Mutating a minibinder against a cyanobacterial putative restriction endonuclease domain

The target is a putative restriction endonuclease domain-containing protein from Cyanobacteriota.

Target sequence: MPDSSSIATSLDTFLKQPNIEASPAWELINEQAQQKPMPTLYHSRLQRNLVNWINQHTTDYEAIQELRCLVAPFSPVPDISVIALGRLPESDGPFMGAPDWLIEIRSPDQNVLDLQTKILHCLSHDTQLAWLIDLQKKQVWVWQGKSLPLIYADQQVLPTLIGVPGLAVVTLMEMTPARGQARGFSSSG

Starting binder sequence: EEESEEEEEEEEEEKEERMRWIKRMLELIYMQLEQLKEAPDSEDKEEQLEIYEELIKMLEEMKKQ

Every structure and binding outcome here is computed, and none comes from an experiment.

The first mutant is R24->S, in the binder's first helix, where arginine hydrogen-bonds to the backbone of the target's S124 and lies against S124 and H125. Predicted binding is about the same. Serine makes no lasting target contact, so the arginine seems dispensable here. The starting binder remains the best design so far.

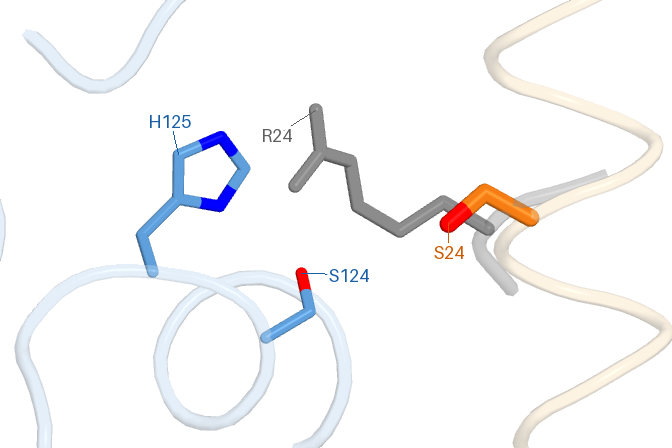
R24->S beside the target's S124 and H125, with the old side chain gray, the new one orange and target residues blue. Only one of the repeated predictions is pictured each time, with dashes for its possible hydrogen bonds; the text counts only contacts that most of the models share.

M31->F changes a first-helix residue resting against the target's K146. The complex is predicted to be about as stable as before. Phenylalanine keeps that contact, suggesting either hydrophobic side chain can cover the lysine's carbon stem, although the binder's R24 loses the target's H125 and its M25 loses the target's T117. Methionine stays.

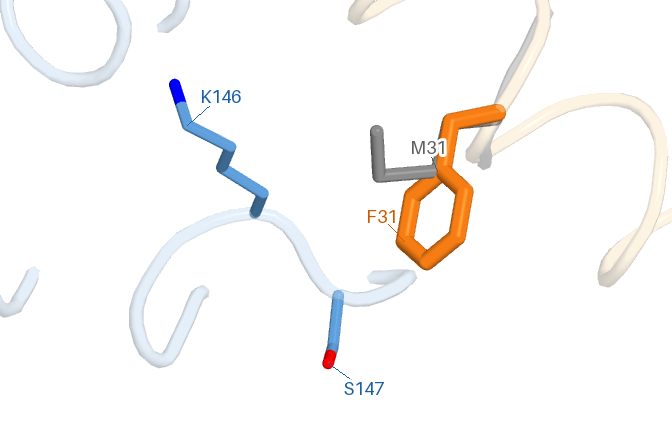
M31->F near the target's K146 and S147.

The next mutant combines R18->K with R24->Y. The binder's R18 forms a salt bridge with the target's E31, while its R24 meets the target's S124 and H125. The pair is predicted to impair binding and is dropped. No reliable bound arrangement emerges. Lysine may bridge less well, or tyrosine may be too bulky, but the effects cannot be separated.

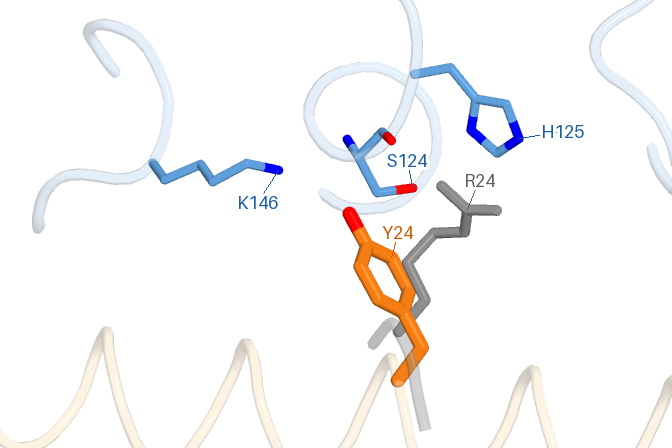
R24->Y overlaid on the earlier pose, with the target's S124, H125 and K146.

In the second helix, E54->W replaces a glutamate lying against the target's L113. This is predicted to destabilize the complex, and glutamate stays. The binder's placement becomes uncertain. A hydrophobic ring might seem a natural partner for leucine, but this position may depend on glutamate's shape or charge.

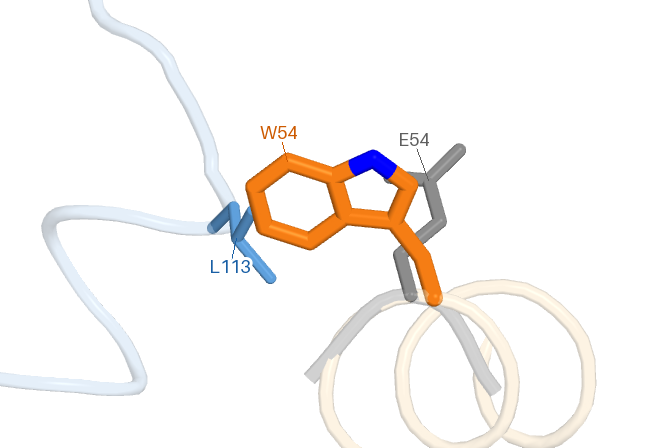
E54->W overlaid on the earlier pose, with the target's L113.

R18->K now accompanies L28->R, changing the arginine paired with the target's E31 and a first-helix leucine nestled among the target's L120, S124 and K146. Binding is predicted to be impaired, so neither is kept. There is no dependable model of the contacts. A positive charge beside the target's K146 could be unfavorable, though R18->K might also be responsible.

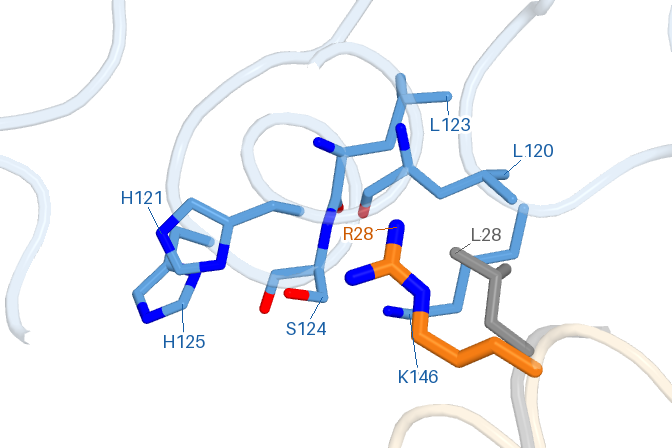
L28->R overlaid on the earlier pose, with the target's L120, S124, K146 and neighbors.

E54->K and L55->Y alter adjacent second-helix residues that both touch the target's L113. Together they are predicted to impair binding, though with some doubt, and are set aside. The mutant cannot be placed with confidence. Either the charge reversal or the larger ring could disturb this patch.

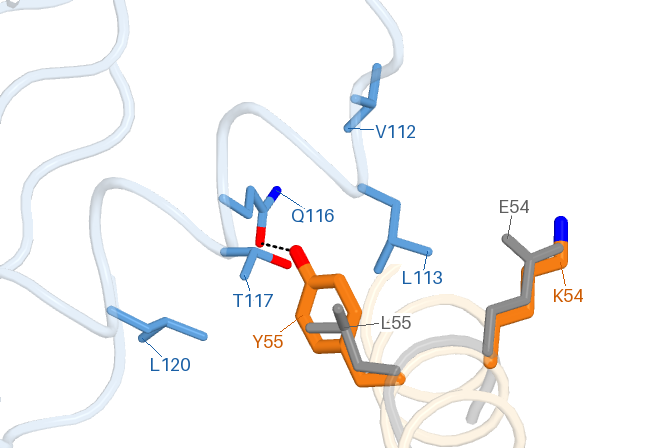
L55->Y and E54->K near the target's V112, L113, Q116, T117 and L120.

I51->M exchanges a second-helix isoleucine that sits against the target's V112 and Q116. The prediction is a destabilized complex, and isoleucine is retained. No trustworthy pose results. Both residues are hydrophobic, so the compact, branched shape of isoleucine may matter more than greasiness alone.

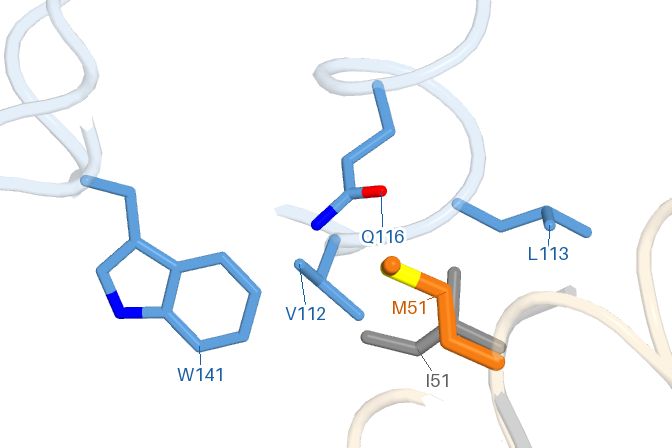
I51->M overlaid on the earlier pose, with the target's V112, L113, Q116 and W141.

Another mutant pairs L55->K with M62->F. In the second helix, L55 touches the target's L113 and M62 touches the target's N30 and E31. The combination is predicted to impair binding and is discarded. Its contacts are unresolved. Lysine plausibly puts a charge on a hydrophobic surface, but the rigid phenylalanine could also contribute.

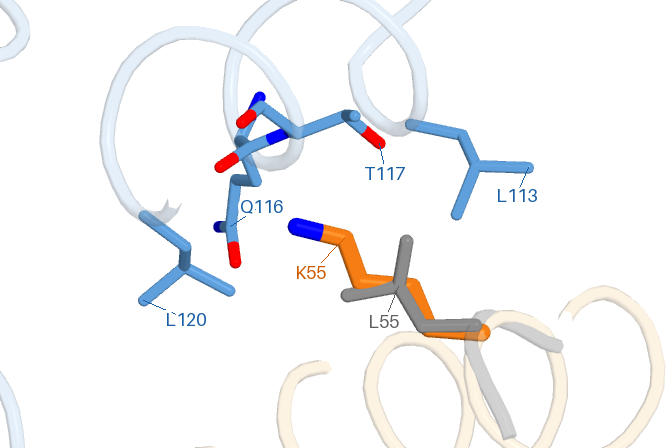
L55->K overlaid on the earlier pose, with the target's L113, Q116, T117 and L120.

Late in the first helix, Q35->K replaces a glutamine that lies along the target's S147 and L148 and hydrogen-bonds to the L148 backbone. It is predicted to destabilize the complex, so glutamine stays. The binding mode is left unclear. An amide can both donate and accept hydrogen bonds, whereas lysine only donates, which may suit this exposed backbone less well.

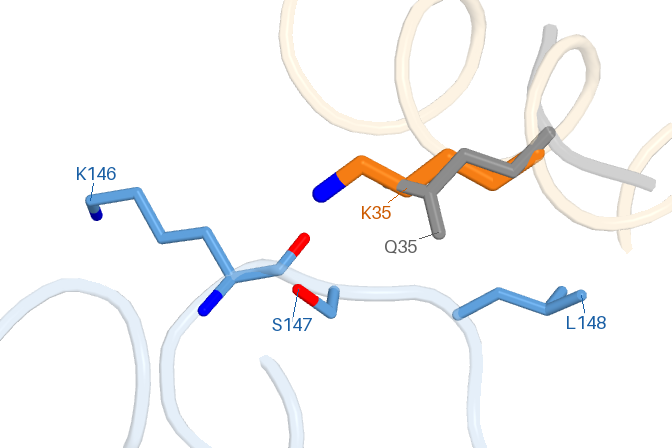
Q35->K overlaid on the earlier pose, with the target's K146, S147 and L148.

Q48->T shortens a second-helix residue that hydrogen-bonds to the target's Q116 and leans on its W141. Impaired binding is predicted, and the starting binder is still the best design so far. The mutant has no well-defined placement. Threonine is polar too, but probably lacks the reach to replace glutamine.

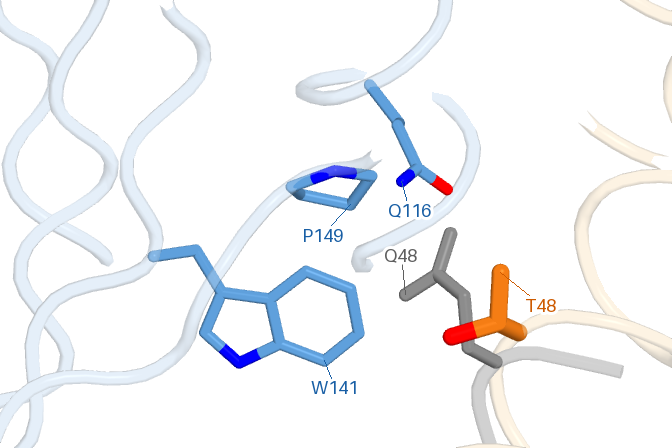
Q48->T near the target's Q116, W141 and P149.

W21->G removes a large first-helix side chain that contacts the target's N30, P73 and F74 and hydrogen-bonds to its H121. This is predicted to stabilize the complex greatly, making it the best design so far. Glycine only grazes the target's A72, P73 and H125. The binder's E14 now reaches the target's D12, despite their like charges, and its E17 reaches the target's A72. Meanwhile, the binder's R24 stops resting against the target's S124, and its E47 loses a salt bridge to the target's K137. The contacts alone do not explain the gain. Perhaps tryptophan was keeping the helix from settling against the target.

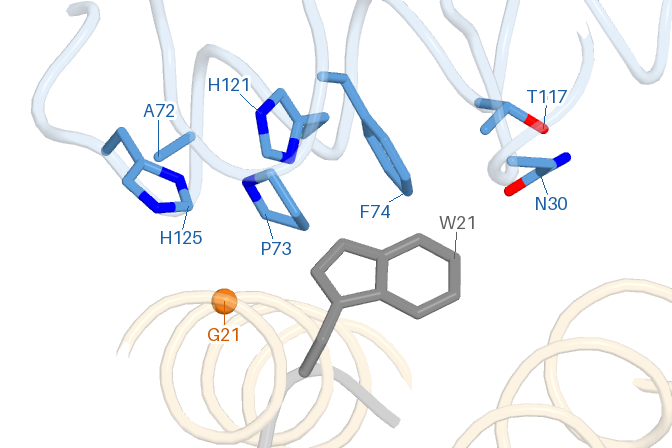
W21->G with the target's N30, A72, P73, F74, H121 and H125.

On this G21 background, E14->R is combined with I51->M. The first-helix E14 hydrogen-bonds to the target's S10 and the backbone of its D12, while I51 touches the target's Q116. The pair is predicted to impair binding severely and is dropped. No credible pose remains. Arginine could in principle complement the target's D12, but I51->M was unfavorable alone and may account for the loss.

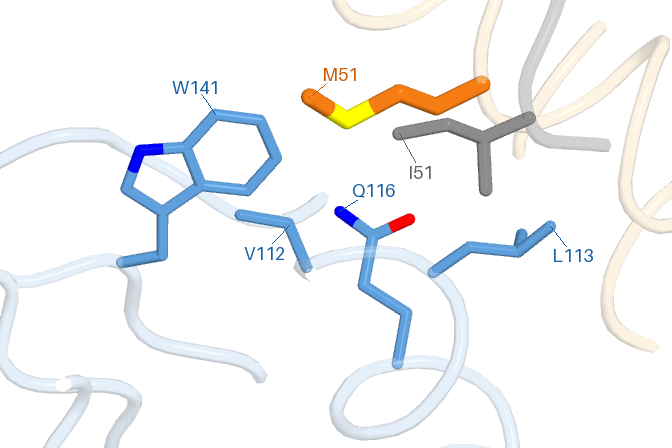
I51->M near the target's V112, L113, Q116 and W141.

L36->F and E54->S change a first-helix leucine touching the target's L148 and the glutamate beside the target's L113. The complex is predicted to be strongly destabilized, and neither is adopted. Yet phenylalanine contacts the target's L148 and P149, and serine still meets its L113. The binder's Q35 gains a hydrogen bond to the target's K146 backbone as its Q32 loses one, and its E47 regains the salt bridge. These contacts offer no clear explanation, although every mutant lacking E54 has fared poorly.

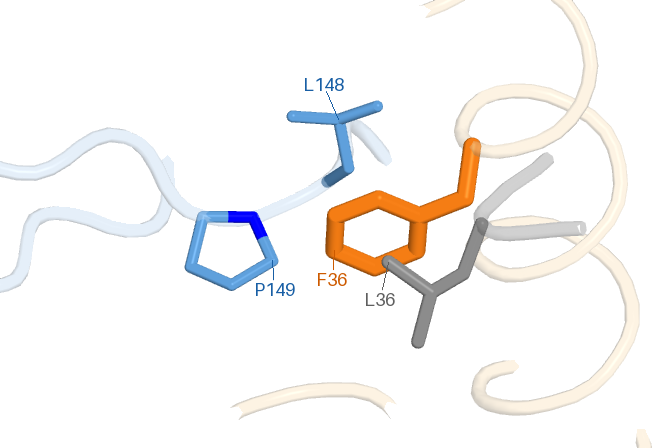
L36->F beside the target's L148 and P149.

E14->V alone removes the binder's hydrogen bonds to the target's S10 and D12, along with a negative charge near D12. Predicted binding is essentially unchanged, and glutamate stays. Valine merely brushes the target's D12. The lost bonds may offset the relieved repulsion, or the position may simply contribute little.

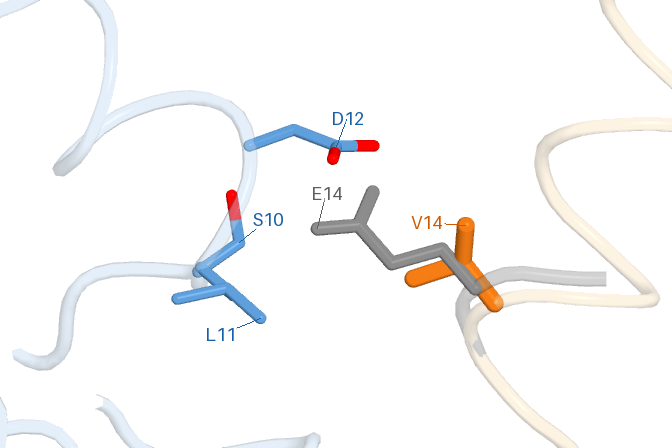
E14->V near the target's S10, L11 and D12.

E17->A with I51->E changes the first-helix contact with the target's A72 and the second-helix contact with its Q116. A large destabilization of the complex is predicted, so both are rejected. The binder has no reliable position. Putting a charge in place of the sensitive isoleucine is a plausible cause, though E17->A is never tested alone.

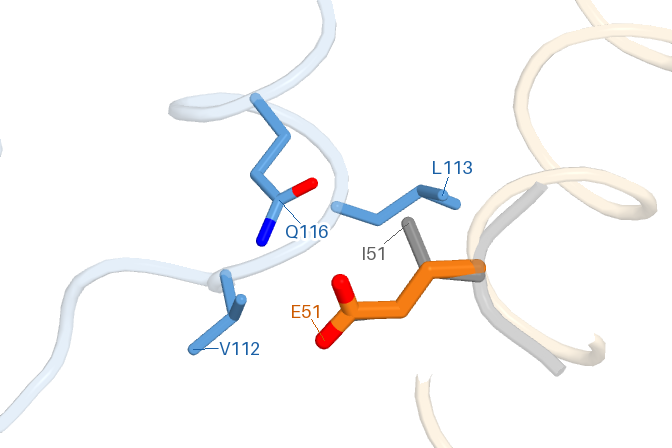
I51->E overlaid on the earlier pose, with the target's V112, L113 and Q116.

E14->Q and Q48->S alter the binder's hydrogen-bonding partners for the target's S10 and D12 and for its Q116, respectively. This mutant is predicted to impair binding markedly and is not kept. The new Q14 hydrogen-bonds to the target's D12, but S48 scarcely reaches the target's Q116 and W141. Since position 14 tolerated valine and position 48 did not tolerate threonine, shortening Q48 is the likelier cause.

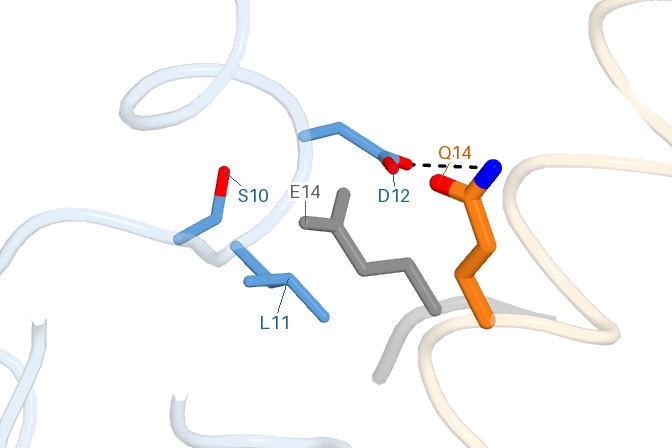
E14->Q near the target's S10, L11 and D12.

Q32->L replaces a first-helix glutamine that hydrogen-bonds to the backbone of the target's K146 and S147 and lies against S147 and L148. It is predicted to improve binding and joins G21 in the best design so far. Leucine keeps the contacts with the target's S147 and L148 without the hydrogen bonds, while the binder's D44 loses touch with the target's I151. Burying a hydrophobic side chain here is probably worth more than those bonds.

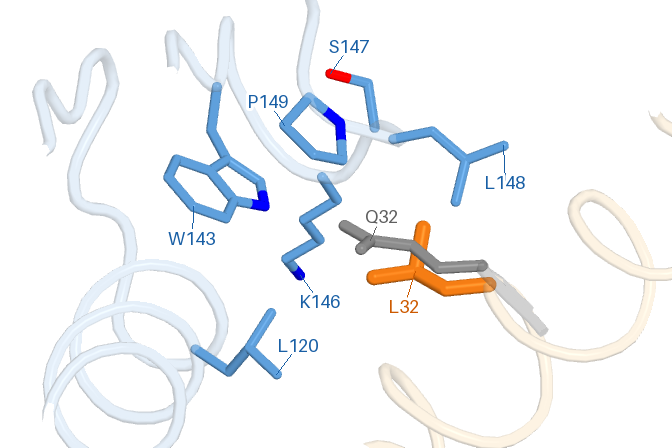
Q32->L among the target's L120, W143, K146, S147, L148 and P149.

To that design are added L28->Y and L55->I. The binder's L28 touches the target's L120, L123, S124 and K146, and its L55 touches the target's L113 and T117. Together they are predicted to stabilize the complex, and both are kept. Tyrosine gives up the target's L120, retains the others and hydrogen-bonds to the G145 backbone, while isoleucine preserves leucine's contacts. The binder's R24 gains a salt bridge to the target's D126, and its Q35 gains hydrogen bonds to the target's K146 and L148 backbone. Tyrosine's combination of ring and hydroxyl may help, but neither mutation can be credited alone.

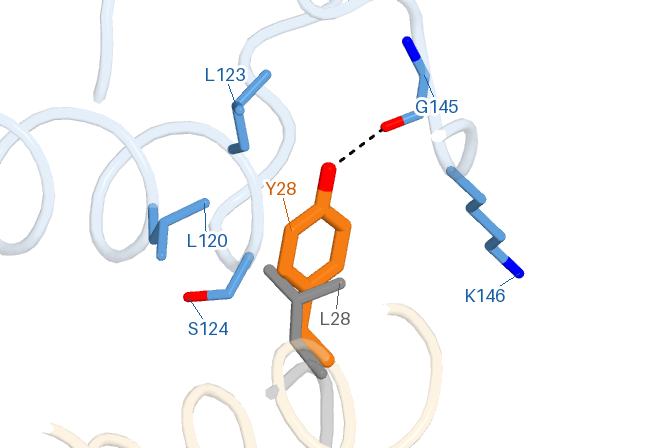
L28->Y with the target's L120, L123, S124, G145 and K146.

The best design overall carries W21->G, L28->Y, Q32->L and L55->I. It has a confidently modelled interface and is predicted to bind far better than the start.

Final binder sequence: EEESEEEEEEEEEEKEERMRGIKRMLEYIYMLLEQLKEAPDSEDKEEQLEIYEEIIKMLEEMKKQ

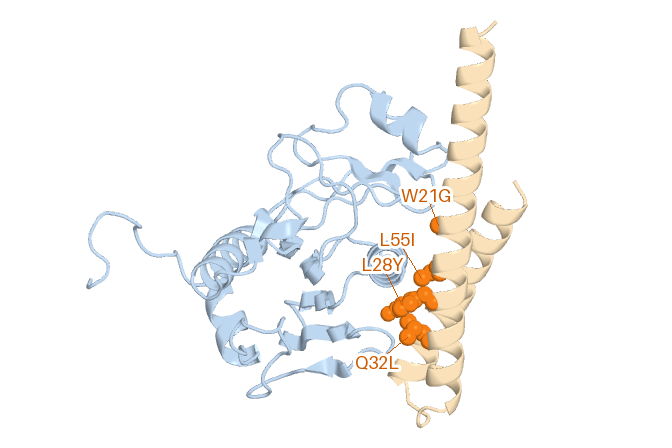
The final complex, with the target pale blue, the binder pale orange and side chains that differ from the start as orange spheres.

The predictions favor a binder that covers the target's helix from V112 to S124 and its loop from G145 to L148. Against that helix, the final binder places hydrophobic M25, I29, I51 and I55, with Q48 long enough to hydrogen-bond to the target's Q116. Against the loop, the predictions favor leucine at binder position 32, glutamine at 35 and tyrosine at 28, the last tested only together with I55. At 21 they strongly favor glycine over tryptophan. The binder's E54 is best retained, as is its R18, which pairs with the target's E31, though R18 was never changed alone. Binder positions 14, 24 and 31 each tolerate a substitution. The predictions disfavor shortening Q48, methionine at 51, lysine at 35 and tryptophan at 54, and, on the weaker evidence of paired mutations, charges at 28, 51 and 55.